The target was a thioredoxin family protein from Archaea, and the binder was a nanobody.

Target sequence: MISKPTIHVLLKEEEKTCAKCCKTRNVIERLFTSIPEFQDKIEISYEDVYSEETIKQYGDLIPPVIIIEDRILTEGHVPIMKKLAIDLYNLIES

Starting nanobody: EVQLVESGGGLVQAGGSLRLSCVASGINLEDSIRAWYRQPPGNERDWVATIISELPYYADSVKGRFTVSRDNAKNTLYLQMNSLEPEDTATYYCWDDDYQIWGQGTLVTVSS

Structure prediction before any mutation:
């Protein structure tokens, strides 16, 4: 049985103090709304980049961060909509 | 001022083809995320296809039969529907993600 892949989105807990974090959430929400297949086949985990648990698991990263499985897809930058869509589509077709 | 207007719907026999158009005004098609949805009689609105830039994405039920495309010069999104089945009967809607707006819809009826 193959479970849905998870993407981990590491943001500041107080997102309003992080413009790039707000923009990143917006990009992800727009993609998942615009391509509903992503909602059906991909789990999203929003996590505080500065939480003790996150730092223990991933280390000190510069938000926003997108992680697929154990690979950092982006760090410190708002993802480009078209590129993220390609990466997510490849994830569900693999 | 911002509008999406669908057209091209009608009655067609099973196995036939139709092309739907969605003309946009007050917004630029060229970098937008645009989609087609459909609402069968008495049912919820279902996703059909999305285009991001030049890259199309399709629901499983229409893959291989429907093609979404765009003409930026005419600010128009197209949906080419081939091998139509009675289950494709629905009102088809155009959607723009940037403005979060729907068109009025165009009815497609596929007779058996």

Residues are numbered sequentially along each chain. Every structure and every binding effect described here was computed, the effects being judged from the predicted complexes and the confidence in their interfaces; nothing was measured.

The first candidate carried asparagine in place of Tyr57 and threonine in place of Glu54, both in CDR2. Interaction with the target was predicted to be strongly disfavoured. Tyr57 had packed against the target's Ile35, Ala85 and Tyr89, while Glu54 had formed a salt bridge with its Lys82. No reliable placement was predicted for the variant, so its new contacts cannot be read. Asparagine is probably too polar for this largely greasy patch, though the lost charge at position 54 may have contributed.

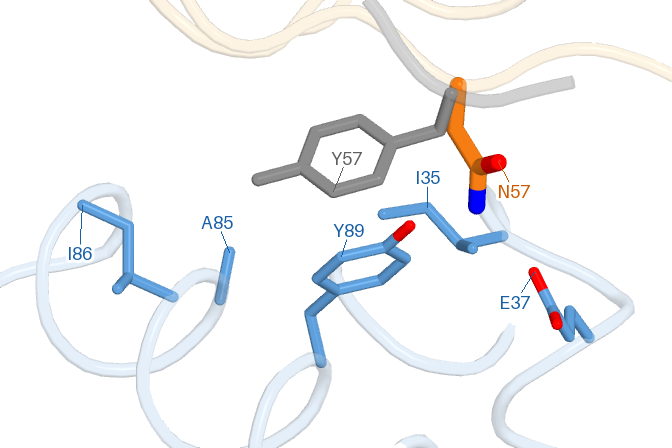
Asparagine in place of the binder's Tyr57, with the old side chain in gray, the new one in orange and the target's Ile35, Ala85 and Tyr89 among the residues in blue. The close-ups each come from a single predicted structure, whose polar contacts are dashed; some don't hold up in repeat predictions, and the text doesn't count them.

The next candidate combined phenylalanine in place of Ile33 in CDR1 with glutamate in place of Asp97 and histidine in place of Asp98, both in CDR3. Together, the mutations seemed not to matter for predicted binding, and the best design so far was kept. Phe33 still packed on the target's Ser34 and Met81, and Glu97 kept the salt bridge with its Arg30. His98 lost Asp98's salt bridge to that arginine, while the binder's Trp95 gained packing on Ser34. The retained acid at position 97 may have cushioned the change.

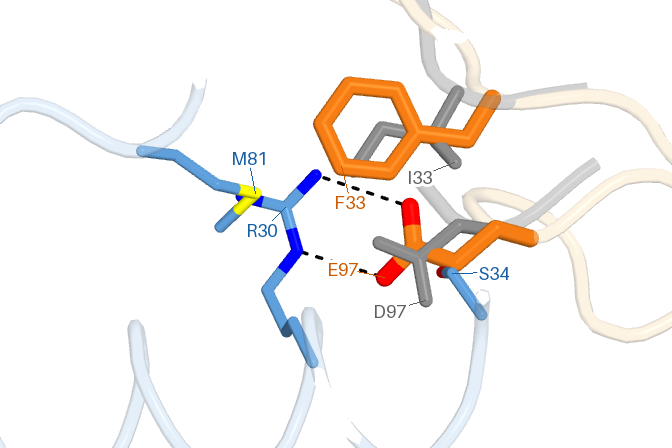
Phenylalanine in place of the binder's Ile33 and glutamate in place of its Asp97, shown with the target's Arg30, Ser34 and Met81.

Proline in place of Tyr57 was then paired with serine in place of Asp97. The predicted outcome, with the best design so far as the point of comparison, was a large loss. Tyr57 had covered the target's Ile35, Ala85 and Tyr89, and Asp97 had paired with its Arg30. The model could not place this variant with confidence. Proline lacks the aromatic ring and serine lacks the negative charge, so either mutation could plausibly have done harm.

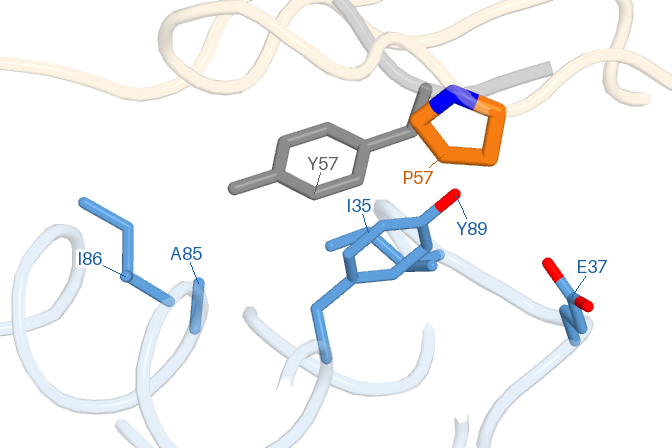
Proline in place of the binder's Tyr57, beside the target's Ile35, Glu37, Ala85, Ile86 and Tyr89.

Another candidate had arginine in place of Tyr57, threonine in place of Ser53 and glutamate in place of Asp97. Under this combination, interaction with the target was expected to be strongly disfavoured. Ser53, also in CDR2, had only grazed the target's Lys82, whereas Tyr57 and Asp97 had made the packing and salt-bridge contacts already described. The new arrangement was again too uncertain to interpret. A charged arginine is a poor substitute for an aromatic ring against Ile35 and Ala85, which may explain part of the loss.

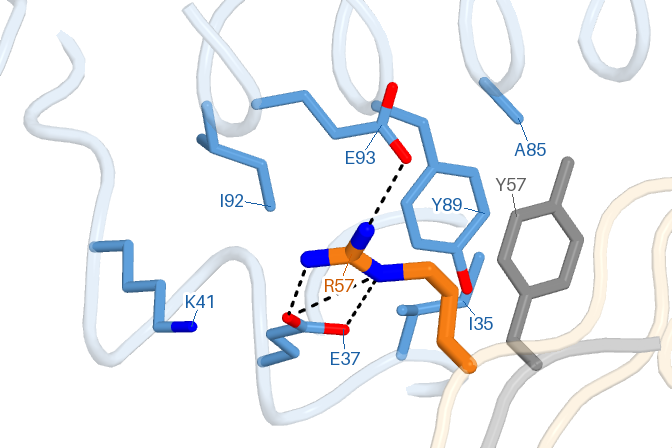
Arginine in place of the binder's Tyr57, with the target's Ile35, Glu37, Ala85 and Tyr89 among the residues drawn.

Methionine in place of Glu54 and phenylalanine in place of Leu55 came next, neighbouring mutations in CDR2. The pair seemed to hurt predicted binding, by a plain margin. Met54 made no steady contact where Glu54 had paired with the target's Lys82. Phe55 still packed on the target's Ile86 but no longer on Lys82, which Leu55 had also covered. Losing the charge opposite Lys82 is a likely contributor, although the two mutations were not separated.

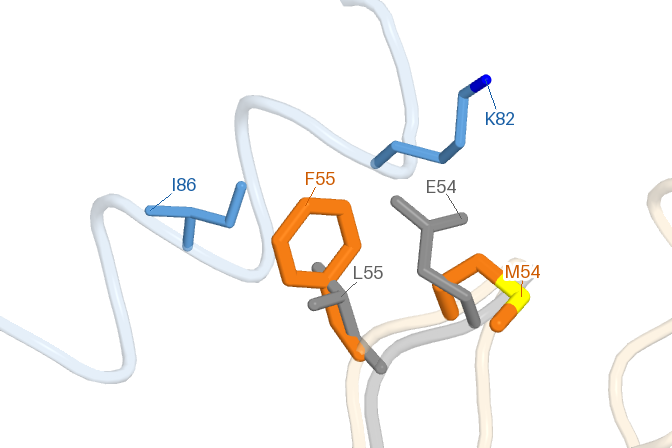
Methionine in place of the binder's Glu54 and phenylalanine in place of its Leu55, facing the target's Lys82 and Ile86.

The same loop was then given lysine in place of Glu54, proline in place of Leu55 and isoleucine in place of Tyr57. Against the best design so far, the predicted outcome was a large loss. The original residues had provided the salt bridge to the target's Lys82, packing on Lys82 and Ile86, and packing on Ile35, Ala85 and Tyr89. None of the replacement contacts could be assigned reliably. Lysine opposite Lys82 would replace attraction with repulsion, a plausible but unisolated cause.

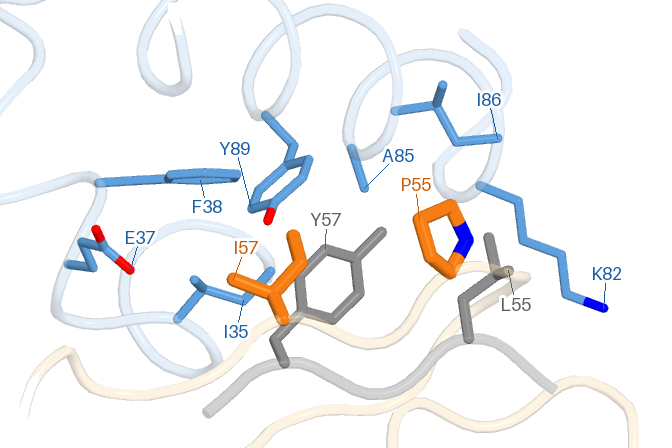
Isoleucine in place of the binder's Tyr57 and proline in place of its Leu55, near the target's Ile35, Lys82, Ala85, Ile86 and Tyr89.

A further candidate placed serine for Ile33, methionine for Ile52 and tryptophan for Asp98. Interaction with the target was predicted to be strongly disfavoured. Ile33 had packed on the target's Ser34 and Met81, Ile52 in CDR2 had packed on its Ile35, and Asp98 had paired with its Arg30. The variant's pose was not dependable. Serine offers little hydrophobic surface to Met81, which may have mattered, but the three mutations cannot be untangled.

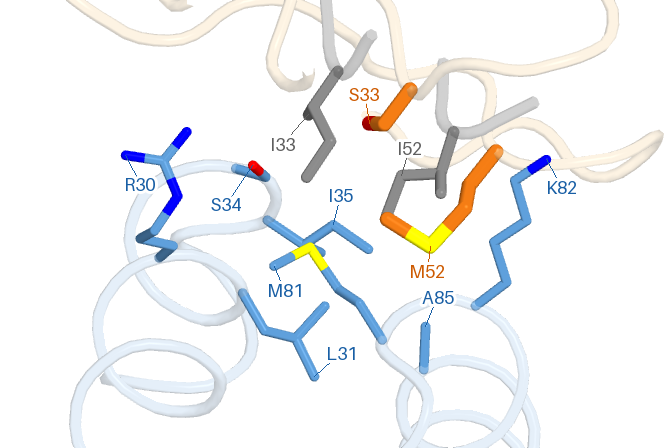
Methionine in place of the binder's Ile52 and serine in place of its Ile33, with the target's Arg30, Ser34, Ile35 and Met81 among the residues drawn.

Leucine in place of Ile52 was then tried with aspartate in place of Glu54. The pair seemed to help predicted binding, by a plain margin, and became the best design so far. Leu52 packed on the target's Met81 and Lys82 instead of Ile35, and Asp54 preserved the salt bridge with Lys82. The binder's Trp95 also gained packing on Ser34, although its Lys63 now lay near the target's like-charged Lys41. Leucine's flexible, greasy side chain may suit Met81, but its share of the gain is unknown.

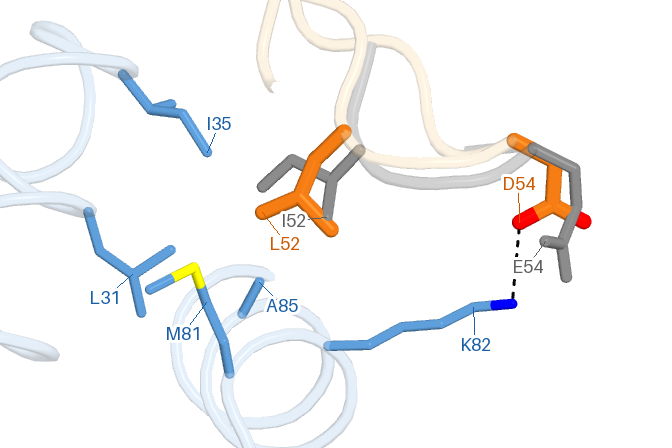
Leucine in place of the binder's Ile52 and aspartate in place of its Glu54, near the target's Ile35, Met81 and Lys82.

On this new background, isoleucine returned in place of Leu52, together with aspartate in place of Leu55. The predicted outcome, compared with the best design so far, was a large loss. Leu52 had packed on the target's Met81 and Lys82, and Leu55 on its Lys82 and Ile86. No trustworthy new pose emerged. Aspartate is poorly matched to the hydrophobic Ile86, a plausible reason for the loss, though reverting Leu52 may also have cost something.

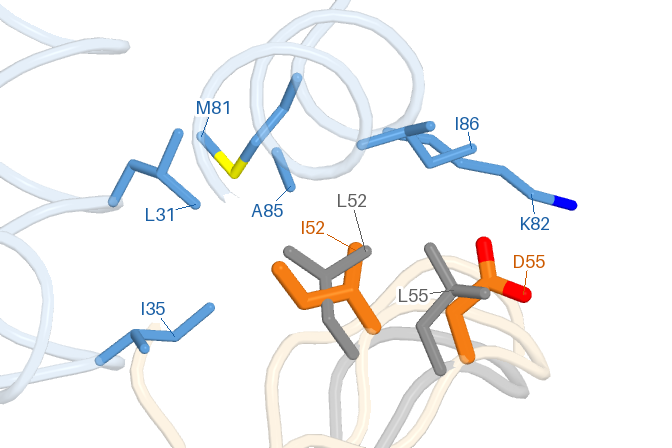
Isoleucine in place of the binder's Leu52 and aspartate in place of its Leu55, with the target's Met81, Lys82 and Ile86 among the residues drawn.

Phenylalanine in place of Tyr57 was next combined with aspartate in place of Ser53. Interaction with the target was predicted to be favoured, plainly, and both mutations were carried forward. Phe57 kept the packing that Tyr57 now made on the target's Ile35, Phe38 and Tyr89. Asp53, like Ser53, only brushed Lys82. The contact pattern therefore does not explain the improvement; phenylalanine's less polar ring may fit this patch slightly better.

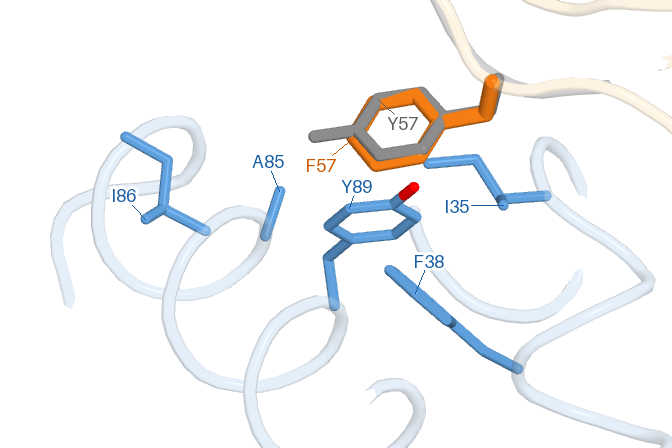
Phenylalanine in place of the binder's Tyr57, beside the target's Ile35, Phe38 and Tyr89.

A candidate with tyrosine in place of Asp31 in CDR1 and tryptophan in place of Asp54 followed. These mutations seemed to hurt predicted binding badly. Neither Asp31 nor Tyr31 made a steady contact, but Trp54 lost the salt bridge that Asp54 had formed with the target's Lys82. Tryptophan cannot replace that negative charge, the most likely reason for the loss, even though position 31 changed as well.

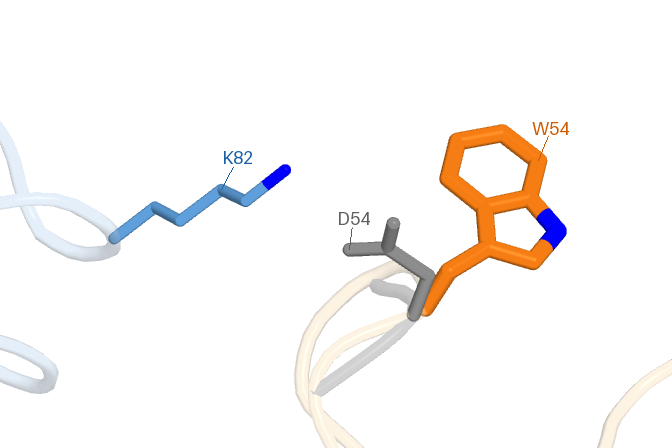
Tryptophan in place of the binder's Asp54, opposite the target's Lys82.

Leucine then replaced Arg34 in CDR1, while arginine replaced Asp98 and asparagine replaced Gln100 in CDR3. Relative to the best design so far, the predicted outcome was a large gain, and all three mutations were retained. Positions 34 and 100 touched nothing steadily before or after, and position 98 merely grazed the target's Arg30 in both designs. Elsewhere, Ile33 gained packing on Arg30 and Trp95 on Thr33, the Lys63–Lys41 repulsion disappeared, and Asp97 lost a hydrogen bond to Ser34. These modest shifts do not clearly explain so large a gain.

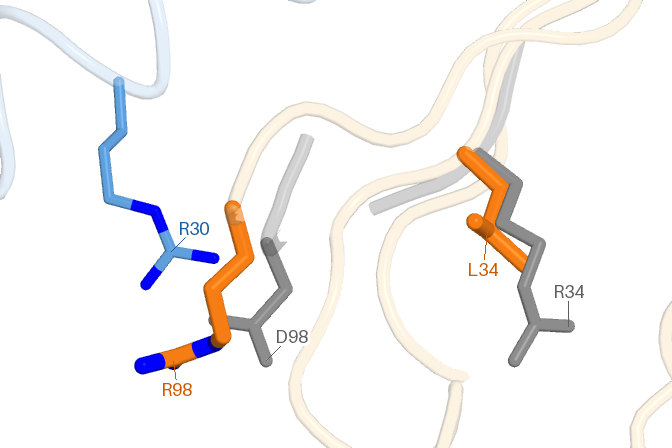
Arginine in place of the binder's Asp98 and leucine in place of its Arg34, shown with the target's Arg30.

The CDR3 pair of phenylalanine in place of Trp95 and glutamate in place of Asp97 was tested next. Interaction with the target was predicted to be strongly disfavoured. Phe95 only skimmed the target's Ser34, where Trp95 had packed on Thr33 and Ser34. Glu97 kept the salt bridge with Arg30 and gained contacts with Ser34 and Met81, but the whole pose shifted and Ile33 lost its packing on Arg30 and Ser34. The smaller phenylalanine may have left this area underfilled; extra contacts from Glu97 did not rescue the prediction.

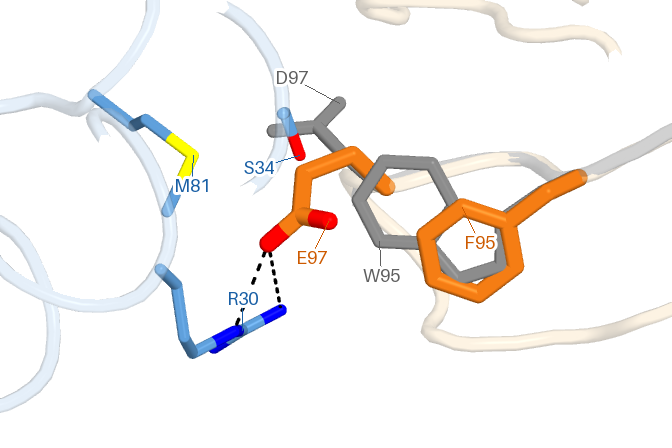
Phenylalanine in place of the binder's Trp95 and glutamate in place of its Asp97, with the old binder laid onto the new pose beside the target's Arg30, Ser34 and Met81.

Arginine in place of Thr50 in CDR2 and glutamine in place of Asp97 made up another candidate. Together they seemed to hurt predicted binding severely. Thr50's side chain had hydrogen-bonded to the backbone of the target's Ser34 and packed on Ser34 and Ile35, while Asp97 had paired with Arg30. The variant's position remained unresolved. Arginine is much larger than threonine and may not fit there, but glutamine also removed a charge.

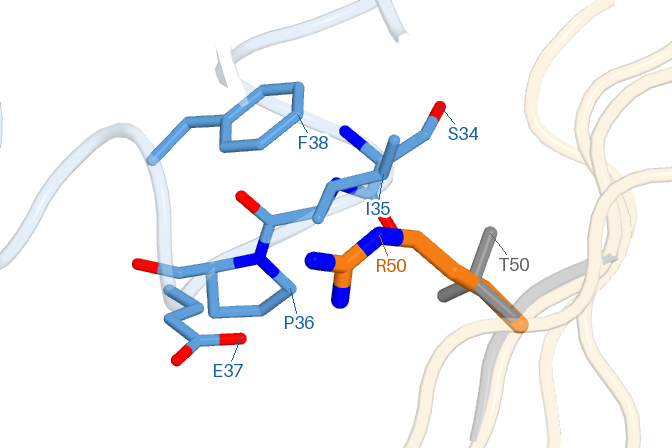
Arginine in place of the binder's Thr50, with the variant laid onto the earlier design's pose near the target's Ser34, Ile35, Pro36, Glu37 and Phe38.

Valine in place of Thr50 was then joined by leucine in place of Tyr58, also in CDR2. The predicted outcome against the best design so far was a plain loss. Val50 still packed on the target's Ser34 and Ile35 but lost the hydrogen bond to Ser34's backbone. Leu58 gave up Tyr58's faint touch on Glu37, and packing by Ile33 on Arg30 and by Trp95 on Thr33 also vanished. Valine's inability to form a side-chain hydrogen bond probably contributed.

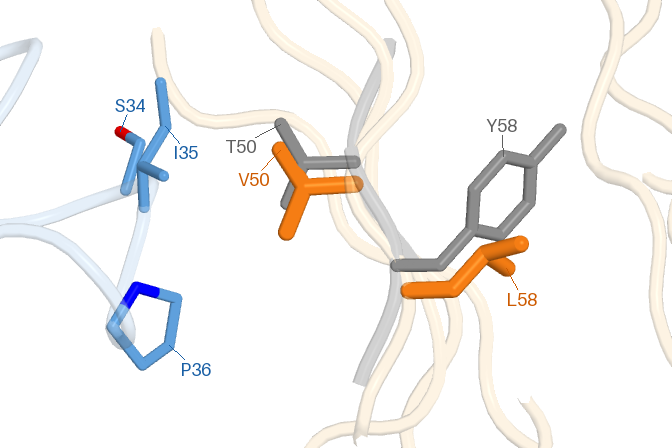
Valine in place of the binder's Thr50 and leucine in place of its Tyr58, near the target's Ser34, Ile35 and Pro36.

Isoleucine in place of Leu52, tryptophan in place of Phe57 and leucine in place of Tyr58 were tested together. Interaction with the target was predicted to be disfavoured, again plainly. Ile52 only grazed the target's Met81 and Lys82, where Leu52 had packed. Trp57 stayed on Ile35 and Tyr89 and reached Ala85, but lost Phe38; the binder's Trp47 also lost packing on Glu37. Tryptophan's greater bulk may fit less well than phenylalanine, though no single mutation can be blamed.

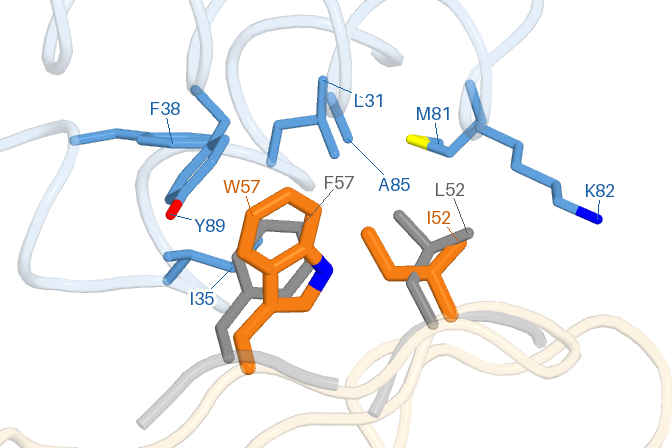
Tryptophan in place of the binder's Phe57 and isoleucine in place of its Leu52, with the target's Ile35, Phe38, Met81 and Tyr89 among the residues drawn.

The best design overall was therefore the one that gained Leu34, Arg98 and Asn100 on top of Leu52, Asp53, Asp54 and Phe57. It was predicted to be far better than the starting nanobody.

Best design: EVQLVESGGGLVQAGGSLRLSCVASGINLEDSILAWYRQPPGNERDWVATILDDLPFYADSVKGRFTVSRDNAKNTLYLQMNSLEPEDTATYYCWDDRYNIWGQGTLVTVSS

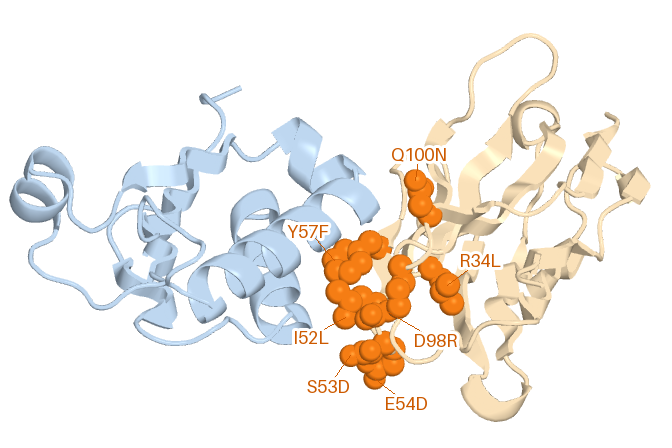
The whole final complex, with the target in pale blue, the binder in pale orange and the side chains that differ from the start as orange spheres.

For this target, the predictions favored a CDR2 that combines greasy packing with a well-placed acid. Position 57 favored an aromatic side chain, with phenylalanine in the best design; candidates with asparagine, proline, arginine or isoleucine there all fared far worse, albeit alongside other mutations. Position 54 favored a short acid facing the target's Lys82, and every candidate that removed the acid lost ground. Leucine was favored at positions 52 and 55, where it packs around Met81, Lys82 and Ile86. Threonine at position 50 supplied both packing and a hydrogen bond to Ser34's backbone, a combination that neither valine nor arginine was predicted to replace successfully.

In CDR3, the predictions favored an acid at position 97 to pair with the target's Arg30. Aspartate is the safer choice, since glutamate kept the salt bridge but never accompanied a gain. Trp95 is best kept, on the evidence of one paired mutation. Asp98 appeared dispensable, as histidine was tolerated and arginine was part of the largest gain. In CDR1, a hydrophobic residue at position 33 was favored over serine, with the same caution about combined mutations. The main things to avoid are lost charge opposite Lys82 or Arg30, and polar or charged replacements in the patch around Ile35, Ala85 and Tyr89. The benefit of Leu34, Arg98 and Asn100 should be treated as a joint effect whose cause remains unclear.